The target was a family 2 glycosyl transferase from Pirellulaceae, possibly one domain of the full protein: MATSTIESPSKTDSPAFPLNPTDDVATLDYVPAIEKIADETAWESPDSTSYADDVLERIDDTLSLIAEAQQVACGNRPVTSFDISIIVPVYNARESLPEVLSRIEEVMPASCEVIVVDDGSTDGSWHYARSLMPKSNLTVLRRRKHHGRGSAIRMALRHSTGRVVAIQDADMAYDPADLLGAVWPILENKADAVYGSRRLRRDTRRGISIASRLSGRITTLVANLATGMKISDMESSHKVFRGDLIRSLELRECDRGFDAEVTAKVARRAKVVMEVPTSFEGEFLDDQFRPRFSTLMQTLRGLIQYRAA

The starting design was a 63-residue helical minibinder: MKYTKEDWKKDEKWFEKLFDIVEENPDDEEIIAEQERKMLKHMKLFAKLLESGKVDDEVFKGD

Predicted structure:
């Protein structure tokens, strides 16, 4: 406001200035601390082939891959006898958990086991899940405190027996029926891991959360570069693995780093990773979920850390 | 010299505003692409600092 006084001569060469959101950024003069530290670090400018430089060069290649994957449709296969473990991590999902479990029972064969892990819920999720026992193909486990989705999945893995292991979050944004298309390639020994991709069947995601789509695109681009994989959606809930493969991984991440860790370790061990379309219903998606700065940086650290290890 | 938790907190505020700009301009492909370039540049530098041991481990122990 101080400069809003009527000192028109030098500030009014262009009376109409565009209200460009990039011009309206409060951070116009801010230089990220990381750039100052990078400038003071003697990188030896001649070494321009660093890992980070490679990320930018591969963006166009990954964008082409995403465009191709969006043309792919995955047909459902008839259900046969499966030896499948479905892991359902649960945190404060009392509203959606009954519907998810009912849908699994409806679409999955009787030879499928379901392992529910309550990750310290406070909304009645645990009591609901427990009330469904005893049931011969259902295991319900509890963490006393909330430790994170990855911690819940690791606990469930120790109790799983399936030749194929699938992950199904406790929400209806991801239809359990899509797991049938993902488990089949593994049972036929055609793939070691199958990732569901929201990008292959996205009819509502463009209008709901552009920031989440951008964040997911960035993390997937970085994951492909770091691992050499060609996937379009690293953060999709639907991941399916050969059971002996996923159990052999020494997974350590408890929460946000899980997807990066599992992807990096699968990339080193799996010979064939495939993608299938994942049904996605925007009205069931928690669209308040926006990946934050810390999530992106921790994902990047996980990819780098577990790539070499 | 290392990238500290204080540096992380300052950069976080800046980075989150890039997302706000994207959400305020969901149909402007040029604006979105500009924010994406800034995000990728930041992640590229962070990766280089990580590989060089120049990131303080405390930045990841926020909570």
């Amino acid at each position: 406001m101080a400069t809003s006084t009527i000192e028109s001569p030098s500030k009014t060469d262009s009376p109409a200035f565009p209200l460009n959101p990039t011009d309206d950024v409060a951070t116009l003069d801010y230089v990220p601390a990381i750039e100052k530290i990078a400038d003071e670090t003697a990188w030896e400018s001649p070494d321009s082939t660093s890992y980070a430089d490679d990320v930018l060069e591969r963006i166009d290649d990954t964008l082409s891959l995403i465009a191709e994957a969006q043309q792919v449709a995955c047909g459902n296969r008839p259900v046969t006898s499966f030896d499948i473990s479905i892991i359902v991590p649960v945190y404060n999902a009392r509203e959606s958990l009954p519907e998810v479990l009912s849908r699994i029972e409806e679409v999955m064969p009787a030879s499928c086991e379901v392992i529910v892990v309550d990750d310290g819920s406070t909304d009645g999720s645990w009591h609901y899940a427990r009330s469904l026992m005893p049931k011969s193909n259902l295991t319900v486990l509890r963490r006393r405190k909330h430790h994170g989705r990855g911690s819940a999945i690791r606990m469930a893995l120790r109790h799983s027996t399936g030749r194929v292991v699938a992950i199904q979050d406790a929400d209806m944004a991801y239809d359990p029926a899509d797991l049938l298309g993902a488990v089949w390639p593994i049972l036929e020994n055609k793939a070691d891991a199958v990732y569901g991709s929201r990008r292959l069947r996205r009819d509502t995601r463009r209008g709901i959360s552009i920031a989440s789509r951008l964040s997911g695109r960035i993390t997937t681009l970085v994951a492909n570069l770091a691992t050499g994989m060609k996937i379009s959606d690293m953060e999709s809930s639907h991941k399916v693995f050969r059971g002996d493969l996923i159990r052999s991984l020494e997974l350590r991440e408890c929460d946000r780093g899980f997807d990066a860790e599992v992807t990096a370790k699968v990339a080193r061990r799996a010979k064939v990773v495939m993608e299938v379309p994942t049904s996605f219903e925007g009205e069931f998606l928690d669209d308040q979920f926006r990946p934050r700065f810390s999530t992106l940086m921790q994902t990047l650290r996980g990819l780098i850390q577990y790539r070499a290890a | 010299m290392k990238y500290t938790k204080e540096d992380w907190k300052k950069d976080e505020k800046w980075f989150e505003k890039l997302f706000d700009i994207v959400e305020e301009n969901p149909d402007d492909e040029e604006i979105i692409a500009e924010q994406e370039r800034k995000m990728l540049k930041h992640m590229k530098l962070f990766a280089k600092l990580l590989e060089s041991g120049k990131v303080d481990d405390e930045v990841f122990k926020g909570d």

The site combined the target's N-terminal stretch, from V25 to W43, with helical residues from I210 to L225 and the segment from R290 to R307. It was largely hydrophobic, with several arginines alongside. All structures and outcomes here came from prediction, and no binding was measured.

Round 1 combined K2S, M39A and L49E, and the calculation was essentially indifferent. In helix 2, A39 kept methionine's contact with target I218 but lost L214, while E49 gave up target I34 and I37. S2 made no steady contact. The pose shifted, which may have offset the lost packing, and the starting design remained the baseline.

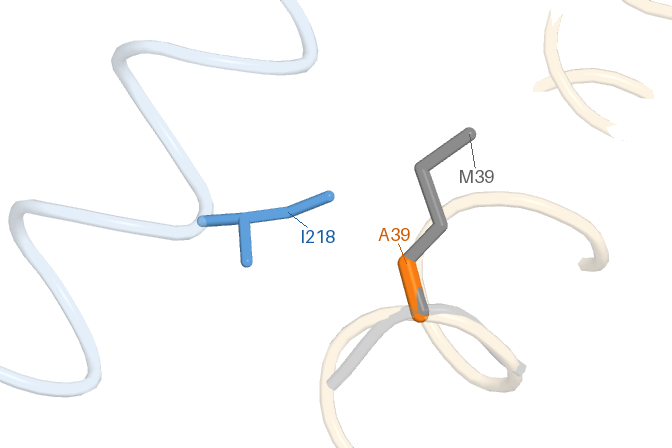
M39A near target I218, with the old binder overlaid on the new pose, the old side chain gray, the new one orange and target residues blue. Here and below, any dashes link polar atoms that lie close in one sampled model; a bond that most other predictions lack is treated as absent in the text.

In round 2, E23L, N25H and L49F underperformed in silico. Leucine could not keep the salt bridge from E23, in helix 1, to target R290, a plausible cost. F49 extended its packing to target A38 and W43, and position 25 stayed off the interface.

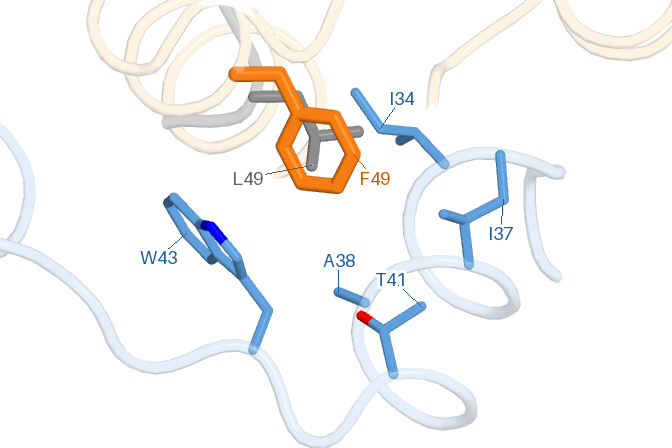
L49F with target I34, I37, A38, T41 and W43.

F15N and E16R, in round 3, were computed to be unfavorable. F15 had rested against target F293, L296 and M297, but the small, polar asparagine reached only F293. Reversing the charge at 16 removed a salt bridge to target R290 and a hydrogen bond to the F293 backbone. Either loss could have mattered.

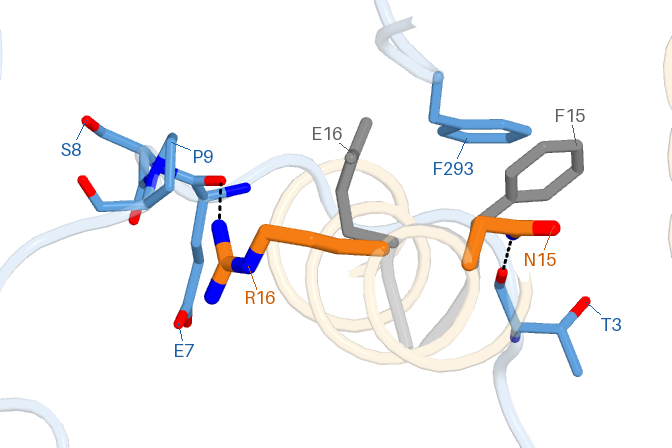
F15N and E16R near target F293, with the old binder overlaid on the new pose.

Round 4 introduced E24K, H42F and L45Q, which the calculation favored. F42 kept histidine's contacts with target I34, F293 and M297 and added P32, so a nonpolar ring probably suited this hydrophobic patch. Q45 retained leucine's contacts and K24 had no steady ones. All three mutations entered the baseline, their separate contributions unresolved.

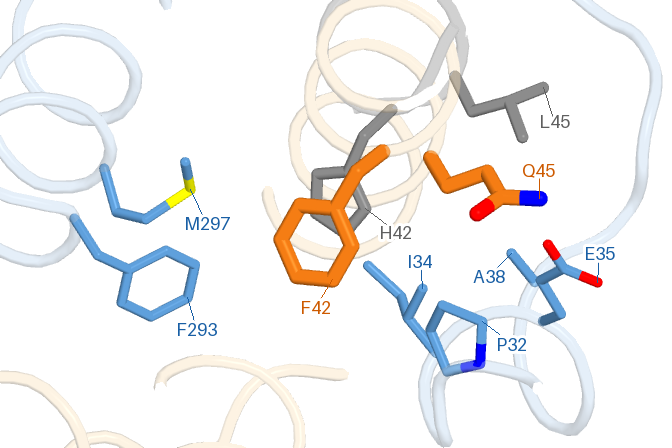
H42F and L45Q among target P32, I34, E35, A38, F293 and M297.

K17H and V22E were strongly disfavored by the calculation in round 5. V22 had packed against target I210, whereas glutamate lay against L214 in a shifted pose. Placing a charge on this nonpolar surface was the likelier problem, since neither residue at 17 made steady contact.

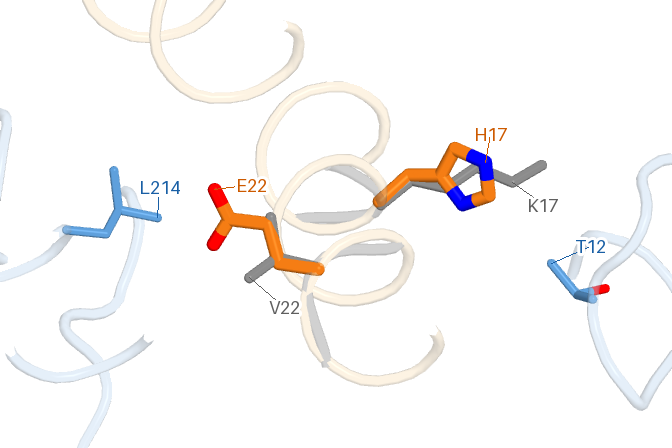
K17H and V22E with target T12 and L214, the old binder overlaid on the new pose.

Round 6 tested D7M and I31M, with little computed effect. Methionine touched target A33 just as aspartate had, and position 31 remained clear of the target. The baseline was unchanged.

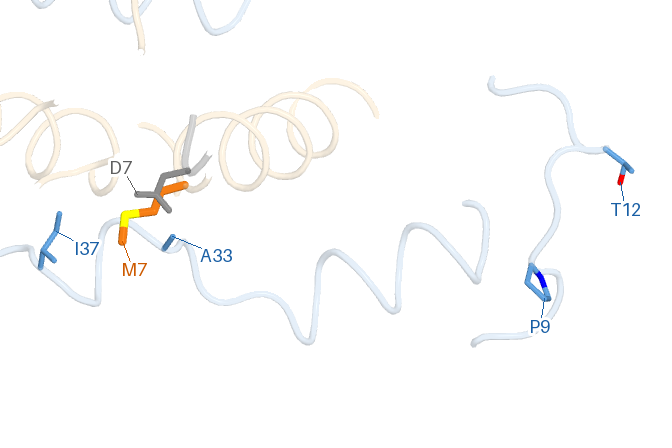
D7M with target P9, T12, A33 and I37.

With F60L and D63L, round 7 outperformed the baseline in silico. The previously disengaged final residue, now L63, took over the packing against target M297, Q298 and R301 that F60 had supplied. The backbones of L60 and G62 formed hydrogen bonds to target R301 and Q298, respectively. The tail seemed to have gained polar anchors while keeping its hydrophobic cover, and both mutations were carried forward.

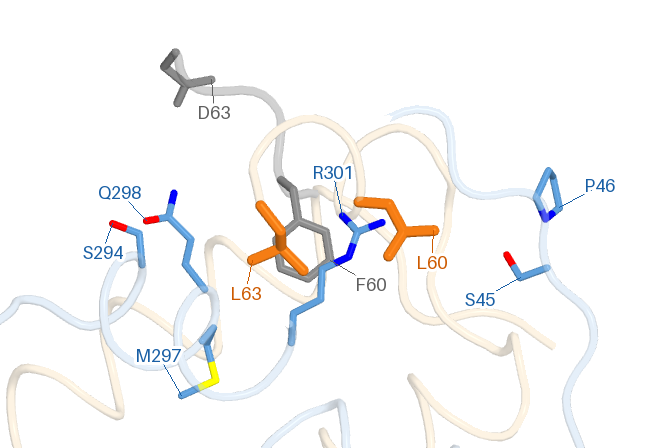
F60L and D63L near target M297, Q298 and R301, with the old binder overlaid on the new pose.

Round 8 brought T4S, I32L and Q35M, and was computed to be unfavorable. L32 still met target I210, M35 newly reached L28, and S4 stayed uninvolved. Binder E36 lost its packing on target I218, but the contacts offered no clear explanation.

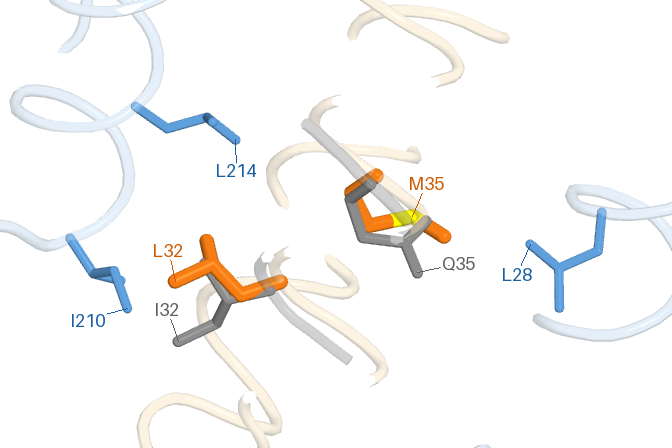
I32L and Q35M with target L28, I210 and L214.

The calculation disfavored L49I and E51D in round 9. I49 held target I34 and A38 but lost I37, while the shorter D51 preserved both the I304 contact and the R307 salt bridge. The pose moved, perhaps accounting for the result better than these modest local changes did.

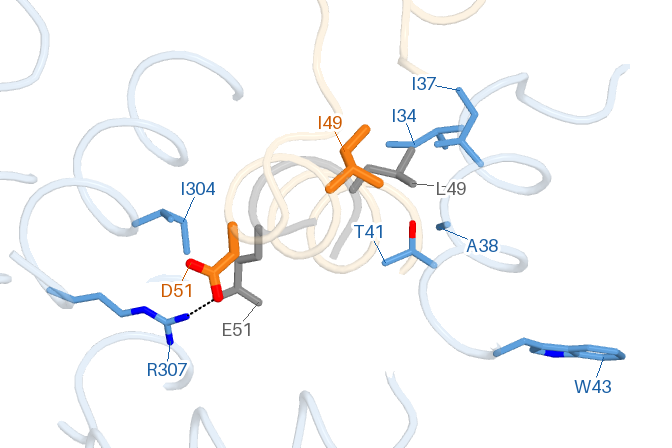
L49I and E51D with target I34, I37, A38, W43, I304 and R307.

In round 10, M43W, L49V and L60W underperformed by a wide margin in silico. M43 had fitted among target V222, L296, M297 and L300. Tryptophan lost L296 and M297 as the pose shifted, suggesting that its rigid ring was too bulky there. V49 kept leucine's partners, and W60 traded the backbone hydrogen bond to target R301 for packing on M297, Q298 and R301.

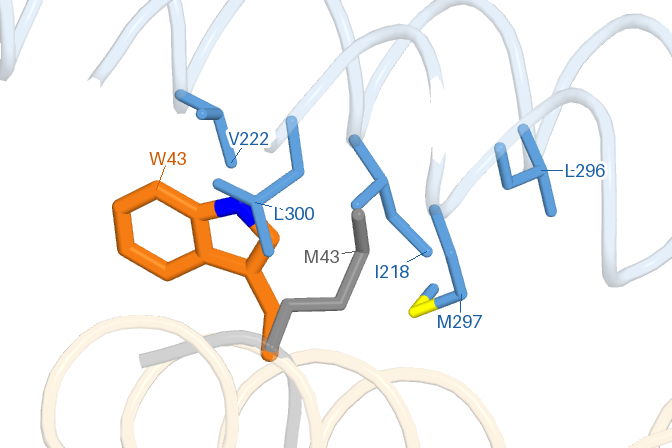
M43W among target I218, V222, L296, M297 and L300.

Y3F, E30L and E51F, in round 11, were computed to be highly unfavorable. F51 still touched target I304 but could not pair with R307. Near the binder's N-terminus, F3 lost tyrosine's packing on target I34 and I37, and L30 made no steady contact. With the pose displaced and contacts lost in separate places, no single cause could be assigned.

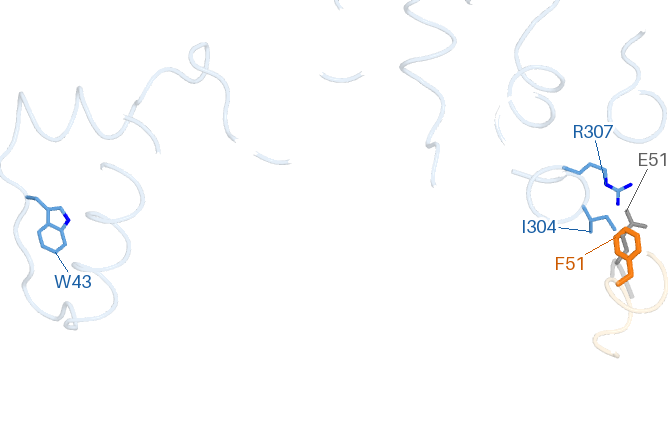
E51F with target W43, I304 and R307.

Round 12 paired F19A with S52A, and the calculation heavily disfavored it. The ring of F19 had spanned target A211, S215, R290 and L296, whereas alanine only grazed R290. Binder F15 and E16 also lost contacts. Because position 52 hardly met the target in either form, the missing ring was the probable cause.

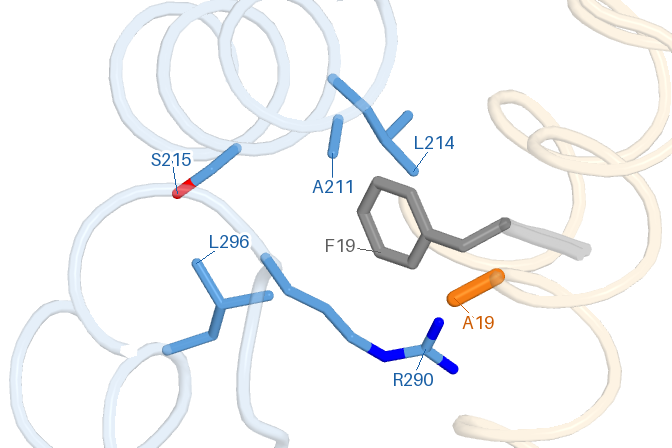
F19A with target A211, L214, S215, R290 and L296.

D27W, E36F and Q45V severely underperformed in silico in round 13. The complex could not be placed reliably, so the new contacts were unknown. In the baseline, E36 had packed along target L214 and I218 and paired with R217, a dual role phenylalanine could not fill. Changing loop residue D27, or Q45 beside target I34 and A38, may also have contributed.

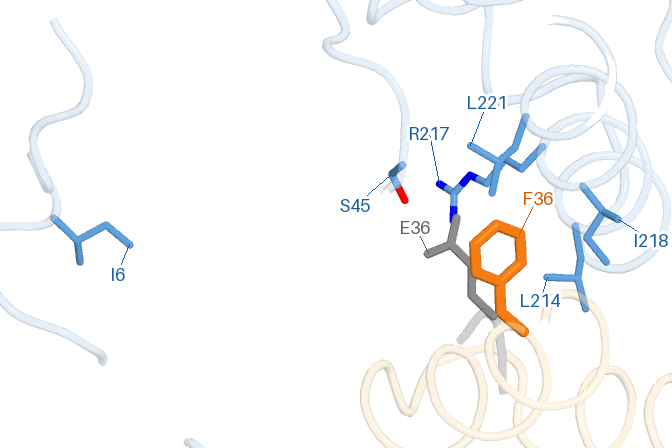
E36F with target L214, R217, I218 and L221.

Round 14, with F15W and I32M, was computed to be unfavorable. Both side chains extended their reach, W15 to target I218 and M32 to L214. However, neighboring binder E16 lost its salt bridge to target R292 and its hold on F293. The larger ring may have disturbed this arrangement.

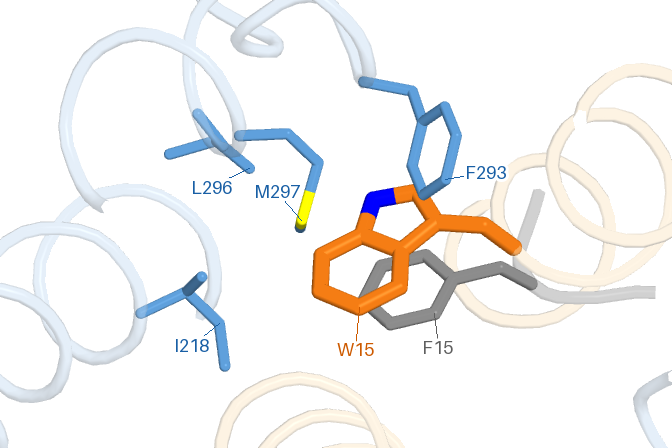
F15W among target I218, F293, L296 and M297.

In round 15, T4S, Q35M and M39E were favored by the calculation. E39 kept packing on target I218, gave up L214 and formed a hydrogen bond to S215. M35 brushed target V25, A26 and L214, while S4 made no steady contact. In the shifted pose, binder W14 engaged target L28 and the Y30 backbone. T4S and Q35M had also appeared in round 8, which pointed to M39E as the useful change, although the absence of I32L could have helped too. All three joined the baseline.

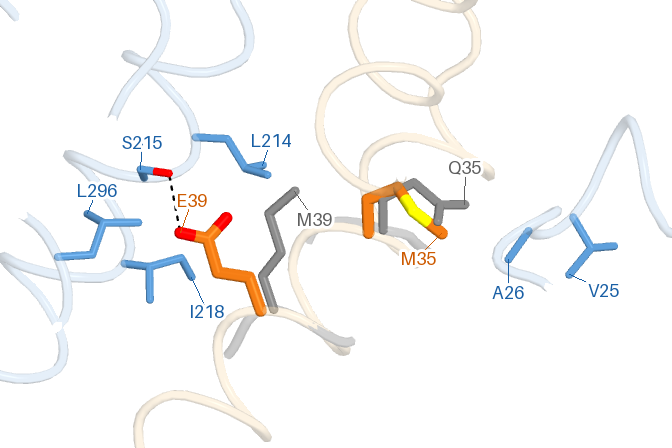
M39E and Q35M with target V25, A26, L214, S215, I218 and L296, the old binder overlaid on the new pose.

L18F, F19L and E34Y underperformed in silico in round 16. L19 retained target R290 and P291 but no longer reached A211, again suggesting that this position preferred the full ring. F18 moved from target L28 to T27. Y34 packed on L28 and hydrogen-bonded to its backbone, but binder W14 lost its contact with that residue.

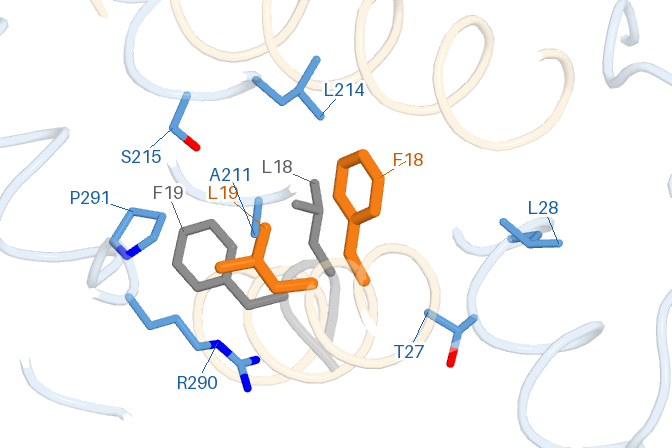
L18F and F19L with target T27, L28, A211, L214, S215, R290 and P291.

The best design overall came from round 15 and carried T4S, E24K, Q35M, M39E, H42F, L45Q, F60L and D63L. It far outperformed the start in silico, with a confidently predicted interface: MKYSKEDWKKDEKWFEKLFDIVEKNPDDEEIIAEMERKELKFMKQFAKLLESGKVDDEVLKGL

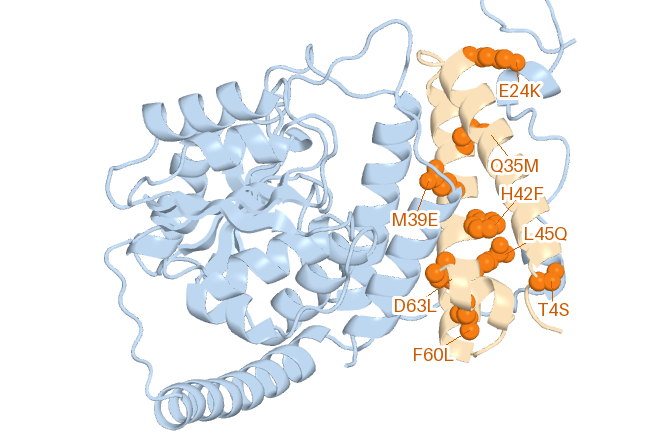
The final complex, with the target pale blue, the binder pale orange and side chains differing from the start as orange spheres.

Taken together, the predictions favored a hydrophobic center of well-fitted side chains. Binder F15, F42, M43 and F46 covered the target surface formed by I34, F293, L296, M297 and L300, while F19 reached A211 and V22 met I210. Leucine at 63 capped target M297, Q298 and R301.

Around this center, the calculation favored acidic binder residues: E16 and E23 facing target R290, E36 facing R217, and E51 facing R307. Glutamate at 39 appeared to suit target S215. Designs fared worse when they removed these salt bridges, shrank F15 or F19, put tryptophan at 15 or 43, or placed a charge at 22. Since mutations always came in groups, each of these preferences remained an inference.